Scientist: The target is UPF0435 protein FQV30_17105 from Bacilli, possibly just one domain of it: MDLSKPSNENVTFMIEEIKTKLRMVNVDAMKPEHFNASQYEDLRELYEMVAKRDSFSPNEMEAIASELGSLRK

The starting binder is an antibody Fv: VH: EVQLQQSGAELVKPGASVKLSCKASGYTFTSHQMHWVKQRPGQGLEWIGLIIPSVDFEYYNEKFKTRATLTVDKSSSTAYMQLSSLTSEDSAVYYCARLHDDGDLYYFAVWGTGTTVTVSS VL: QIVLTQSPALMAASPGEKVTITCSVSSSSSNSYTHWYQQKSETSPKPWIYGTSNLASGVPIRFSGSGSGTSYSLTISSLEAEDAATYYCQQWISQDGTFGGGTKLEIK

This is the structural model for those sequences.
């Protein structure tokens, strides 16, 4: 997947991968439509950090959730 | 002194729902994650999930994700767990537990008083 | 699914004896830290050992924790009557707070 090129398809992919790894359940803040392409670079950095790991500490899960929430500005 | 006071015992019928409470005192409620743990009679501890009061985020053990709902009321410093579609396997003591964050160490430093749920037909 | 297996599930020992309780992780390599909780009858668990080897507040120095990789232990150097309890190990595995099955320690 070439994520260096912004696209709605890439945004949807990254959000769904993060949701899958965090096992998200019906959280409106985590829906793909809450992210816009103007925040693409920040989302990509978050996704790449999440994609490198198979598990997360409680504190890391808190940081990821907080950052996803902030990307909804 | 940090304390977690849980609601009283519940007797419920199969198929019903129950909502348990955990009132926190002695610390800033939004500064720590709240976790929930199940213990069936004569059995071990089973982790249910967590809620992060400051950021509207919950995370569940896969076993519980379709039936458990964790919420908080920040104004009353109270955490809640709702369990739906109850069966006899849900008869247990349920604990809330506050996560202690000491850099890289995360463990349950404070436990609630426990709430006994009995599901009877 | 990675599980924590405690051994033995049930044991009895006499005052003054050395007691060792083990906690094994089913994968060949899993994580860095094990936490232990003490639970007495009809009471809430209490933190006992955290970060594999650190004693929680108020825990007697006769208790110690050790381990790495897939094998961890809680040791009581000289058993006292008040040590009768169930001990649970816990790790963070794939974001979950996974508990071992418990070891019930009784006094002979």
């Amino acid at each position: 997947m070439d994520l260096s090129k912004p696209s709605n398809e890439n945004v949807t992919f990254m959000i769904e991968e993060i949701k899958t790894k965090l096992r998200m359940v019906n959280v409106d803040a985590m829906k793909p439509e809450h992210f816009n392409a103007s925040q693409y670079e920040d989302l990509r950095e978050l996704y790449e950090m999440v994609a490198k790991r198979d598990s997360f500490s409680p504190n890391e899960m808190e940081a990821i959730a907080s950052e996803l929430g902030s990307l909804r500005k | 002194e940090v304390q977690l006071q849980q609601s009283g015992a519940e007797l419920v019928k199969p198929g019903a729902s129950v909502k348990l409470s955990c009132k926190a005192s002695g610390y800033t409620f939004t500064s720590h994650q709240m976790h929930w743990v199940k213990q069936r009679p004569g059995q071990g501890l089973e982790w249910i999930g967590l809620i992060i009061p400051s950021v509207d985020f919950e995370y569940y053990n896969e076993k519980f994700k379709t039936r458990a709902t964790l919420t908080v009321d920040k104004s009353s410093s109270t955490a809640y767990m709702q369990l739906s579609s109850l069966t006899s396997e849900d008869s247990a003591v349920y604990y809330c537990a506050r996560l202690h964050d000491d850099g890289d160490l995360y463990y349950f430093a404070v436990w609630g008083t426990g709430t006994t749920v009995t599901v009877s037909s | 699914q990675i599980v924590l297996t405690q051994s033995p599930a049930l044991m009895a020992a006499s005052p003054g004896e050395k007691v060792t309780i083990t906690c094994s992780v089913s994968s060949s390599s899993s994580n860095s830290y094990t936490h232990w909780y003490q639970q007495k009858s009809e009471t809430s668990p209490k933190p006992w050992i955290y970060g594999t080897s650190n004693l929680a507040s108020g825990v007697p120095i006769r208790f110690s924790g050790s381990g790495s990789g897939t094998s961890y232990s809680l040791t009581i150097s000289s058993l006292e009557a008040e040590d009768a309890a169930t001990y649970y190990c816990q790790q963070w595995i794939s974001q979950d707070g996974t508990f071992g099955g418990g070891t019930k320690l009784e006094i002979k």

How does it sit?

Colleague: Every structure and binding outcome here is a prediction, with nothing measured. Numbering runs sequentially along each chain. HC and LC mark the binder's heavy and light chains, and unmarked residues are the target's.

HC CDR-H2 lies across Leu22 to Met24 and the helix carrying Met61, Glu62, Ala65 and Ser66. CDR-H1, CDR-H3 and CDR-L3 surround Pro58, and CDR-L3 also reaches Arg23. This design is our first reference, the best so far, which each round builds on and is compared with.

Scientist: HC Tyr106 rests against Ser57, Pro58 and Asn59, and LC Trp92 against Pro58. Is HC Y106L/LC W92F worth it?

Colleague: Not for binding; no change is expected, so the reference stays. Both replacements still touch Pro58, though HC Leu106 gives up Ser57 and HC Leu99 loses Pro58. Smaller hydrophobic side chains seem adequate here.

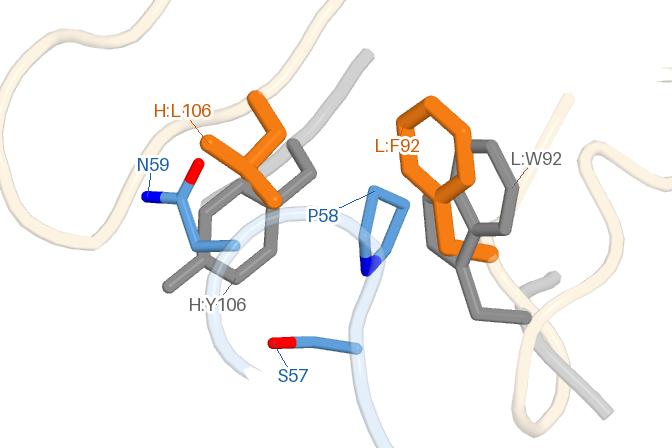
HC Y106L/LC W92F beside Ser57, Pro58 and Asn59, with old side chains gray, new ones orange and target residues blue. Throughout, dashed lines are the polar contacts of just the one model drawn; a bond that most other predictions lack is treated as absent in the text.

Scientist: HC Phe57 contacts Met24 and Ala65. HC Tyr59 lies against Leu22, Arg23 and Met61, and hydrogen-bonds to Arg23. Does the binder bind better with HC F57M/Y59E?

Colleague: No, it is predicted to bind worse, and no reliable pose emerges. Trading a ring for a charge beside Leu22 and Met61 may be costly, but the mutations can't be separated.

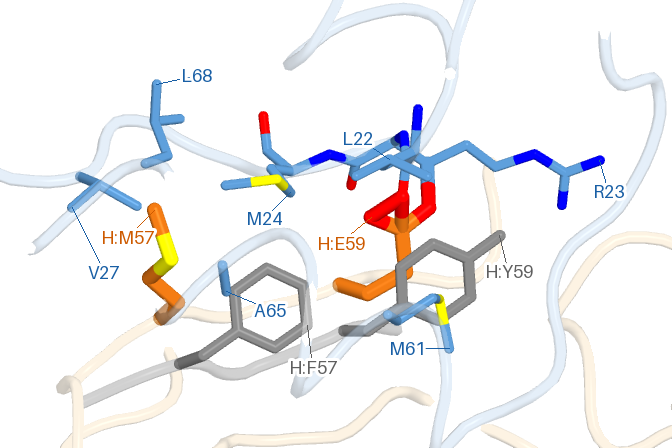
HC F57M/Y59E near Leu22, Arg23, Met24, Met61 and Ala65.

Scientist: Besides HC Phe57 on Met24 and Ala65, there is HC Ile52 on Glu62, and LC Gln95 on Ser55, Phe56 and Met61. Does HC I52N/F57E/LC Q95M make a better or a worse binder?

Colleague: A worse one, by prediction, with its placement uncertain. Putting polar groups where two hydrophobic side chains met the target could be responsible.

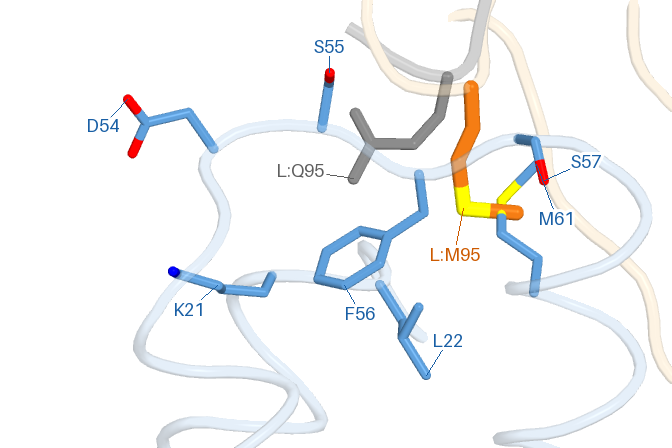
LC Q95M, laid onto the reference's pose, near Leu22, Ser55, Phe56 and Met61.

Scientist: HC Leu50 grazes Met61, and LC Asp96 forms a salt bridge with Arg23. Would HC L50Y/LC D96E be worth keeping?

Colleague: No, modelled binding declines, and there is no trustworthy pose. The charge is preserved, so the trouble may be tyrosine's bulk or glutamate's extra reach.

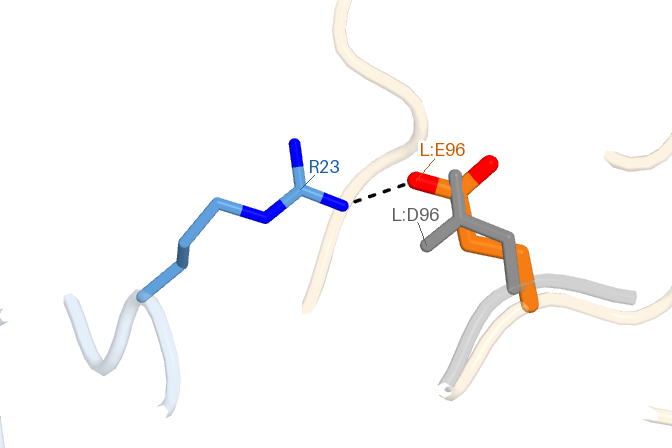
LC D96E beside Arg23.

Scientist: HC Tyr59 and LC Gln95 both touch Met61, the former also Leu22 and Arg23, the latter Ser55 and Phe56. Would HC Y59W/LC Q95Y lose grip?

Colleague: Yes, its grip is expected to loosen, and the pose is unresolved. Two larger side chains might crowd the same patch.

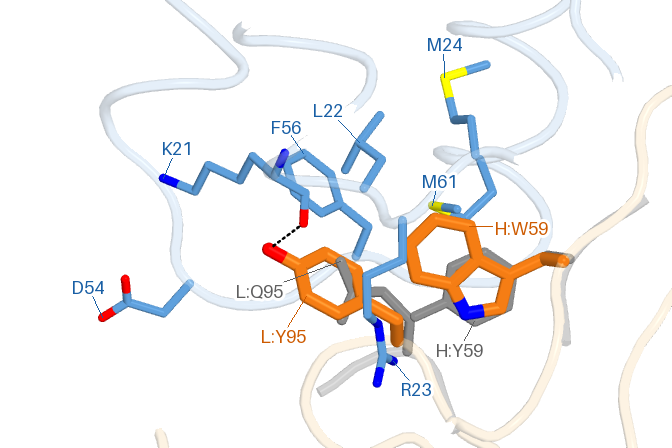
HC Y59W/LC Q95Y near Leu22, Arg23, Phe56 and Met61.

Scientist: HC Tyr59 and LC Asp96 both hold Arg23, while HC Asp101 just brushes Asn59. I'm thinking about HC Y59R/D101E/LC D96E. Worth it?

Colleague: Probably not; binding is predicted to fall, with no dependable pose. Arginine could repel Arg23. More broadly, every replacement of HC Tyr59 has fared worse, suggesting that its particular ring fits, although it never changes alone.

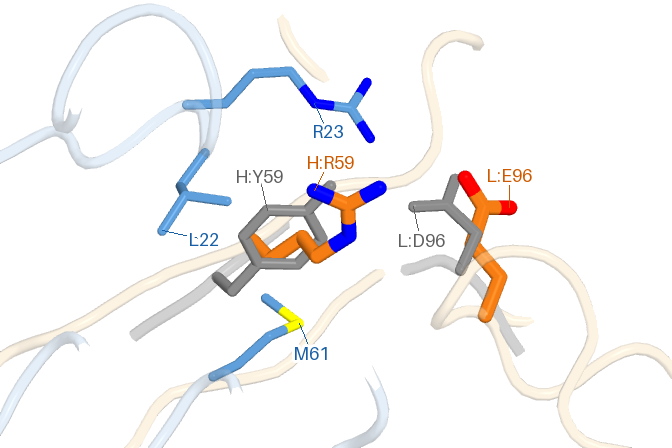
HC Y59R/LC D96E near Leu22, Arg23 and Met61.

Scientist: HC Tyr106 covers Ser57 to Asn59, and LC Ser94 lightly touches Arg23 and Ser55. Is binding better with HC Y106H/LC S94G?

Colleague: No, it is computed to be about the same, so the reference stands. Histidine keeps Pro58 and Asn59, as leucine does, and glycine skims Ser55 and Phe56. The tyrosine appears dispensable.

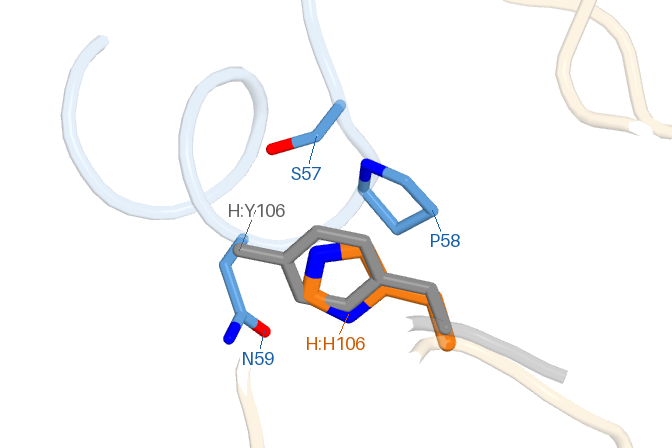
HC Y106H beside Ser57, Pro58 and Asn59.

Scientist: HC Gln33 hydrogen-bonds to Glu62 and the Pro58 backbone. It and HC Leu99 lean on Pro58, and HC Phe57 on Met24 and Ala65. Could you assess HC Q33W/F57V/L99F?

Colleague: It is predicted to be a worse binder, without a convincing pose. Tryptophan cannot reproduce glutamine's hydrogen bonding, and two new rings may crowd Pro58, but this round singles out no mutation.

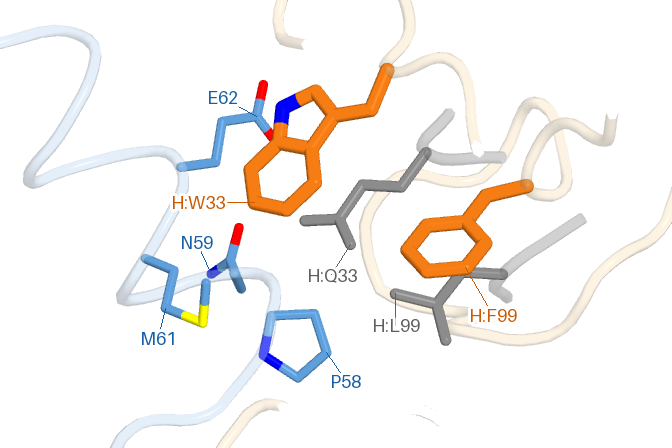
HC Q33W/L99F near Pro58, Asn59, Met61 and Glu62.

Scientist: LC Asp96 pairs with Arg23. If LC D96R were adopted alone, would it be worth keeping?

Colleague: No, predicted binding declines and the pose becomes unreliable. A positive charge now replaces Arg23's negative partner, so the likely cause is a lost salt bridge, perhaps with added repulsion.

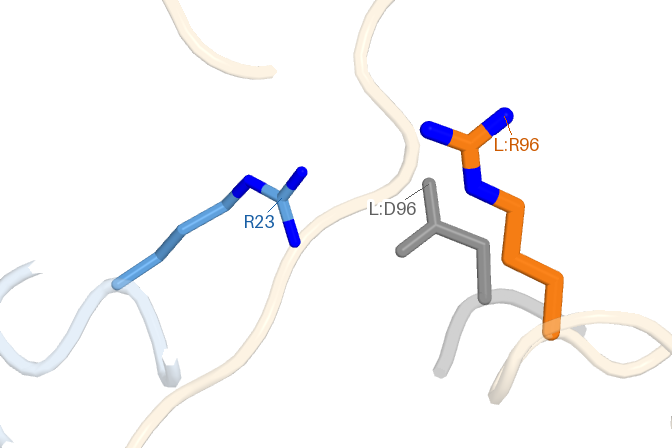
LC D96R beside Arg23.

Scientist: HC Phe57 sits against Met24 and Ala65. Would HC F57V on its own lose grip?

Colleague: No, its modelled grip tightens greatly, making it the new reference. Valine keeps both contacts and adds Val27. The HC Asp56 backbone hydrogen-bonds to Asn26, and HC Glu58 packs against Val25 and bonds to it backbone to backbone, while HC Val55 leaves Ser66.

A compact, beta-branched side chain probably lets CDR-H2 settle along the target's loop. It also suggests that HC Q33W, HC L99F or both caused the earlier combination's decline.

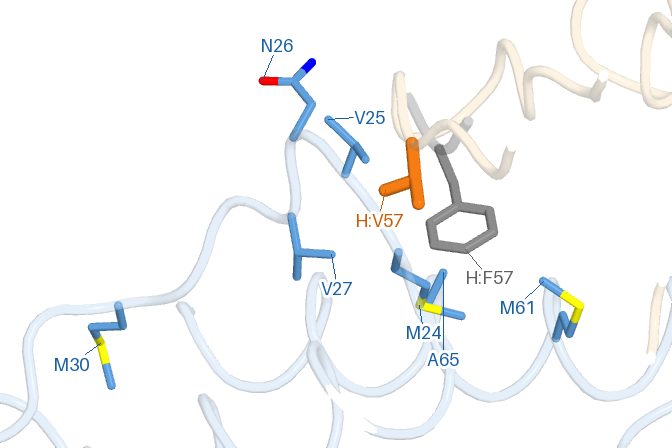
HC F57V near Met24, Val25, Asn26, Val27 and Ala65.

Scientist: HC Asp56 now bonds to Asn26 through both backbone and side chain, and HC Leu105 has no steady contact. Is HC D56E/L105A worth it?

Colleague: Probably, yes. A gain is predicted, and both mutations join the reference. HC Glu56 keeps only the backbone bond, and HC Ala105 stays clear of the target, so the contacts don't explain the gain.

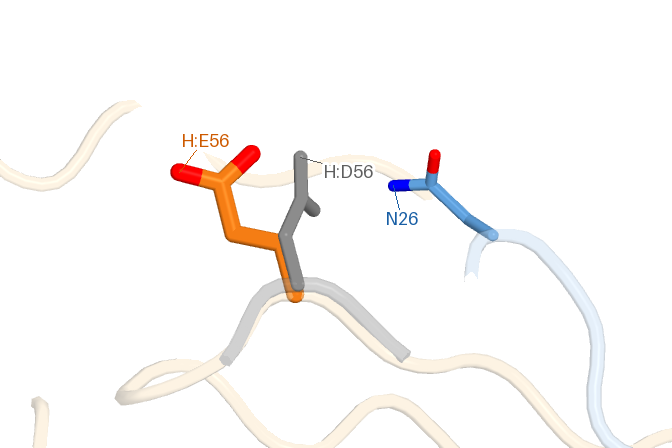
HC D56E beside Asn26.

Scientist: HC Gly103 makes no lasting contact, and HC Tyr106 still lies over Ser57, Pro58 and Asn59. Does it bind better with HC G103D/Y106E?

Colleague: Yes, better in the predictions, and both are carried forward. HC Glu106 hydrogen-bonds to Ser57 and to the side chain and backbone of Asn59, which HC Asp103 grazes. HC Gln33 gains packing with Glu62, and HC Val55 with Met30 and Ala65.

A carboxylate suits the start of a helix, where backbone NH groups lack partners. That may be what tyrosine, leucine and histidine miss, though HC Asp103 could share the credit.

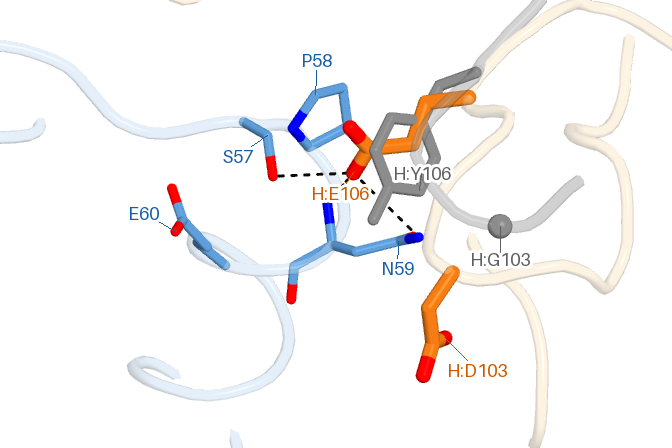
HC G103D/Y106E near Ser57, Pro58, Asn59 and Glu60.

Scientist: HC His32 only brushes Glu62, and HC Ser54 does the same with Ser66. Is HC H32N/S54G a better or a worse binder?

Colleague: Neither; it is expected to stay comparable, and the reference is unchanged. Asparagine still skims Glu62, glycine loses touch, and HC Gln33 adds a hydrogen bond to Asn59. These edge positions seem to contribute little.

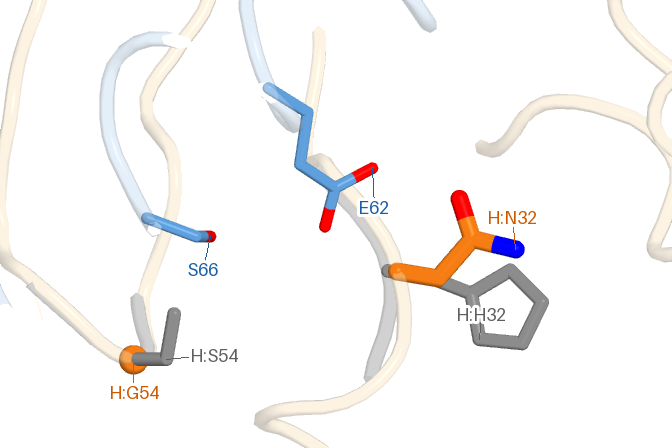
HC H32N/S54G near Glu62 and Ser66.

Scientist: HC Glu58 has its packing and backbone bond with Val25, and a hydrogen bond to Asn26. HC Glu106 bonds to Ser57 and Asn59. Would HC E58D/E106D be worth keeping?

Colleague: No, computed binding declines. HC Asp58 retains only the backbone bond, and HC Asp106 merely rests on Pro58. HC Glu56 also loses Asn26, and HC Val55 and HC Val57 lose Met30. The charges are unchanged, so reach probably matters at one or both positions.

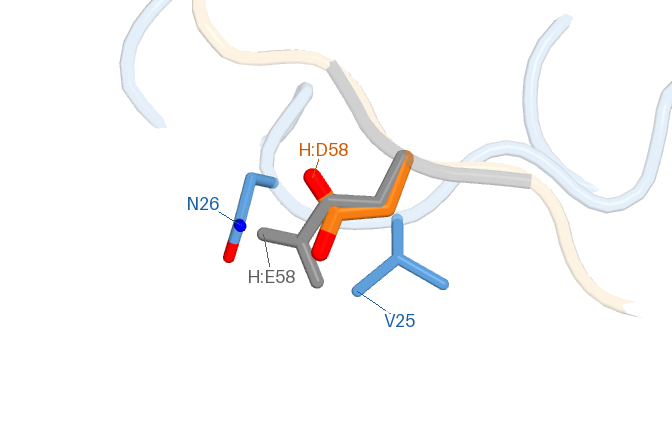
HC E58D beside Val25 and Asn26.

Scientist: HC Val55 touches Met30 and Ala65, and HC Glu106 holds Ser57 and Asn59. Would HC V55H/E106Q lose grip?

Colleague: Yes, a looser grip is predicted. Histidine contacts Ser66 instead, HC Val57 loses Met30, and HC Glu58 loses its Asn26 bond. Glutamine keeps the bonds to Ser57 and the Asn59 backbone, while HC Asp103 takes over bonding to the Asn59 side chain. Either the lost charge or a disturbed CDR-H2 could account for it.

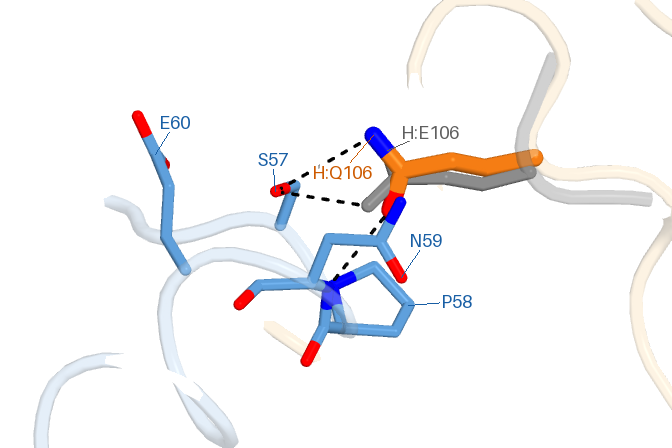
HC E106Q near Ser57, Pro58, Asn59 and Glu60.

Scientist: HC Pro53, HC Asp104 and LC Ile93 have no steady contact with the target. Is HC P53T/D104G/LC I93D worth it?

Colleague: Probably, yes. Binding is predicted to improve, and all three enter the reference. None makes steady contact afterward either. Elsewhere, HC Leu50 packs against Met61, the HC Tyr60 backbone bonds to Arg23, and HC Asp101 bonds to Asn59. Packing on Met30 is lost, as is that of HC Val55 on Ala65. The loops may be settling differently, but no single mutation can be credited.

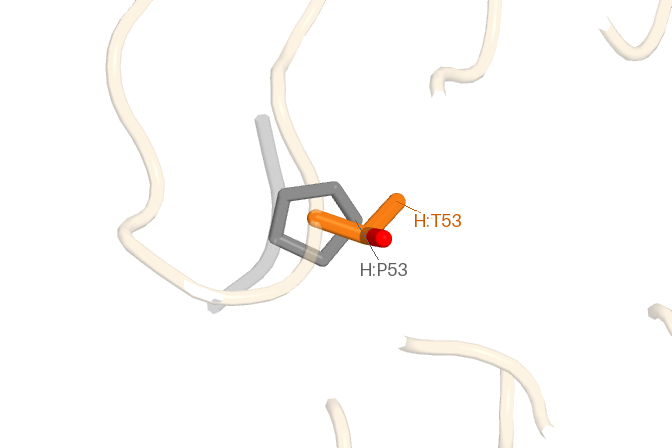
HC P53T, with no target residue close enough to be drawn.

Scientist: HC Val55 now just grazes Ala65 and Ser66. LC Ser94 rests on Ser55 and bonds to the Phe56 backbone. Does it bind better with HC V55N/LC S94N?

Colleague: No, modelled binding is about the same, so the reference stays. LC Asn94 reproduces serine's contacts, HC Asn55 remains peripheral, and HC His35 picks up Pro58. These look like equivalent substitutions.

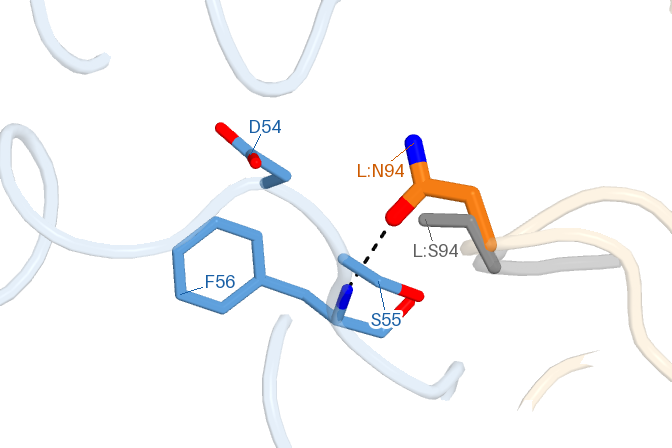
LC S94N near Asp54, Ser55 and Phe56.

Scientist: Which design is best overall?

Colleague: The one carrying HC P53T/D56E/F57V/G103D/D104G/L105A/Y106E and LC I93D. It is predicted to bind far better than the start, with a confidently modelled interface: VH: EVQLQQSGAELVKPGASVKLSCKASGYTFTSHQMHWVKQRPGQGLEWIGLIITSVEVEYYNEKFKTRATLTVDKSSSTAYMQLSSLTSEDSAVYYCARLHDDDGAEYFAVWGTGTTVTVSS VL: QIVLTQSPALMAASPGEKVTITCSVSSSSSNSYTHWYQQKSETSPKPWIYGTSNLASGVPIRFSGSGSGTSYSLTISSLEAEDAATYYCQQWDSQDGTFGGGTKLEIK

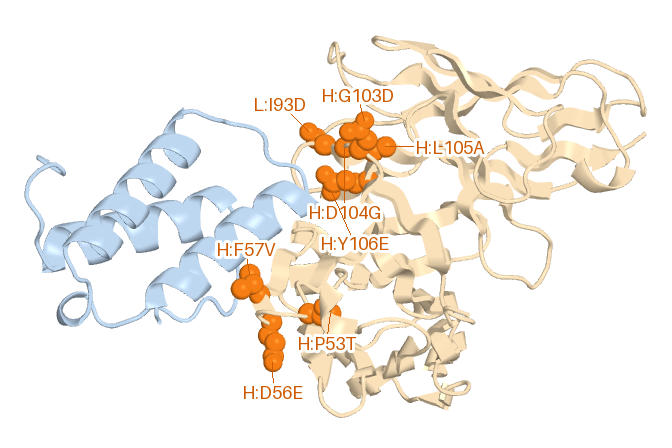
The whole final complex, with the target pale blue, the binder pale orange and side chains that differ from the start as orange spheres.

Scientist: So what does this target want from a binder?

Colleague: The predictions favor compact, hydrophobic HC Val57 against Met24, Val27 and Ala65, with the neighbouring backbone bonded to Val25 and Asn26. They favor glutamate's length at HC positions 58 and 106, the latter offering a carboxylate to Ser57 and Asn59, supported by HC Asp101.

Arg23 is best met by acids, here LC Asp96 and framework HC Glu62. Around Leu22 and Met61, the predictions favor keeping the ring of HC Tyr59, the aliphatic HC Leu50, and LC Gln95, which also bonds to the Leu22 and Phe56 backbones. Pro58 and the target's Glu62 are covered by the amide of HC Gln33, with hydrophobic support from LC Trp92 and HC Ile52.

They disfavor positive charge facing Arg23, extra bulk around Pro58 and Met61, and shortening those glutamates, though only the charge reversal at LC Asp96 is isolated among these. Edge positions look more tolerant, and loop residues that make no contact can still shift the predicted fit.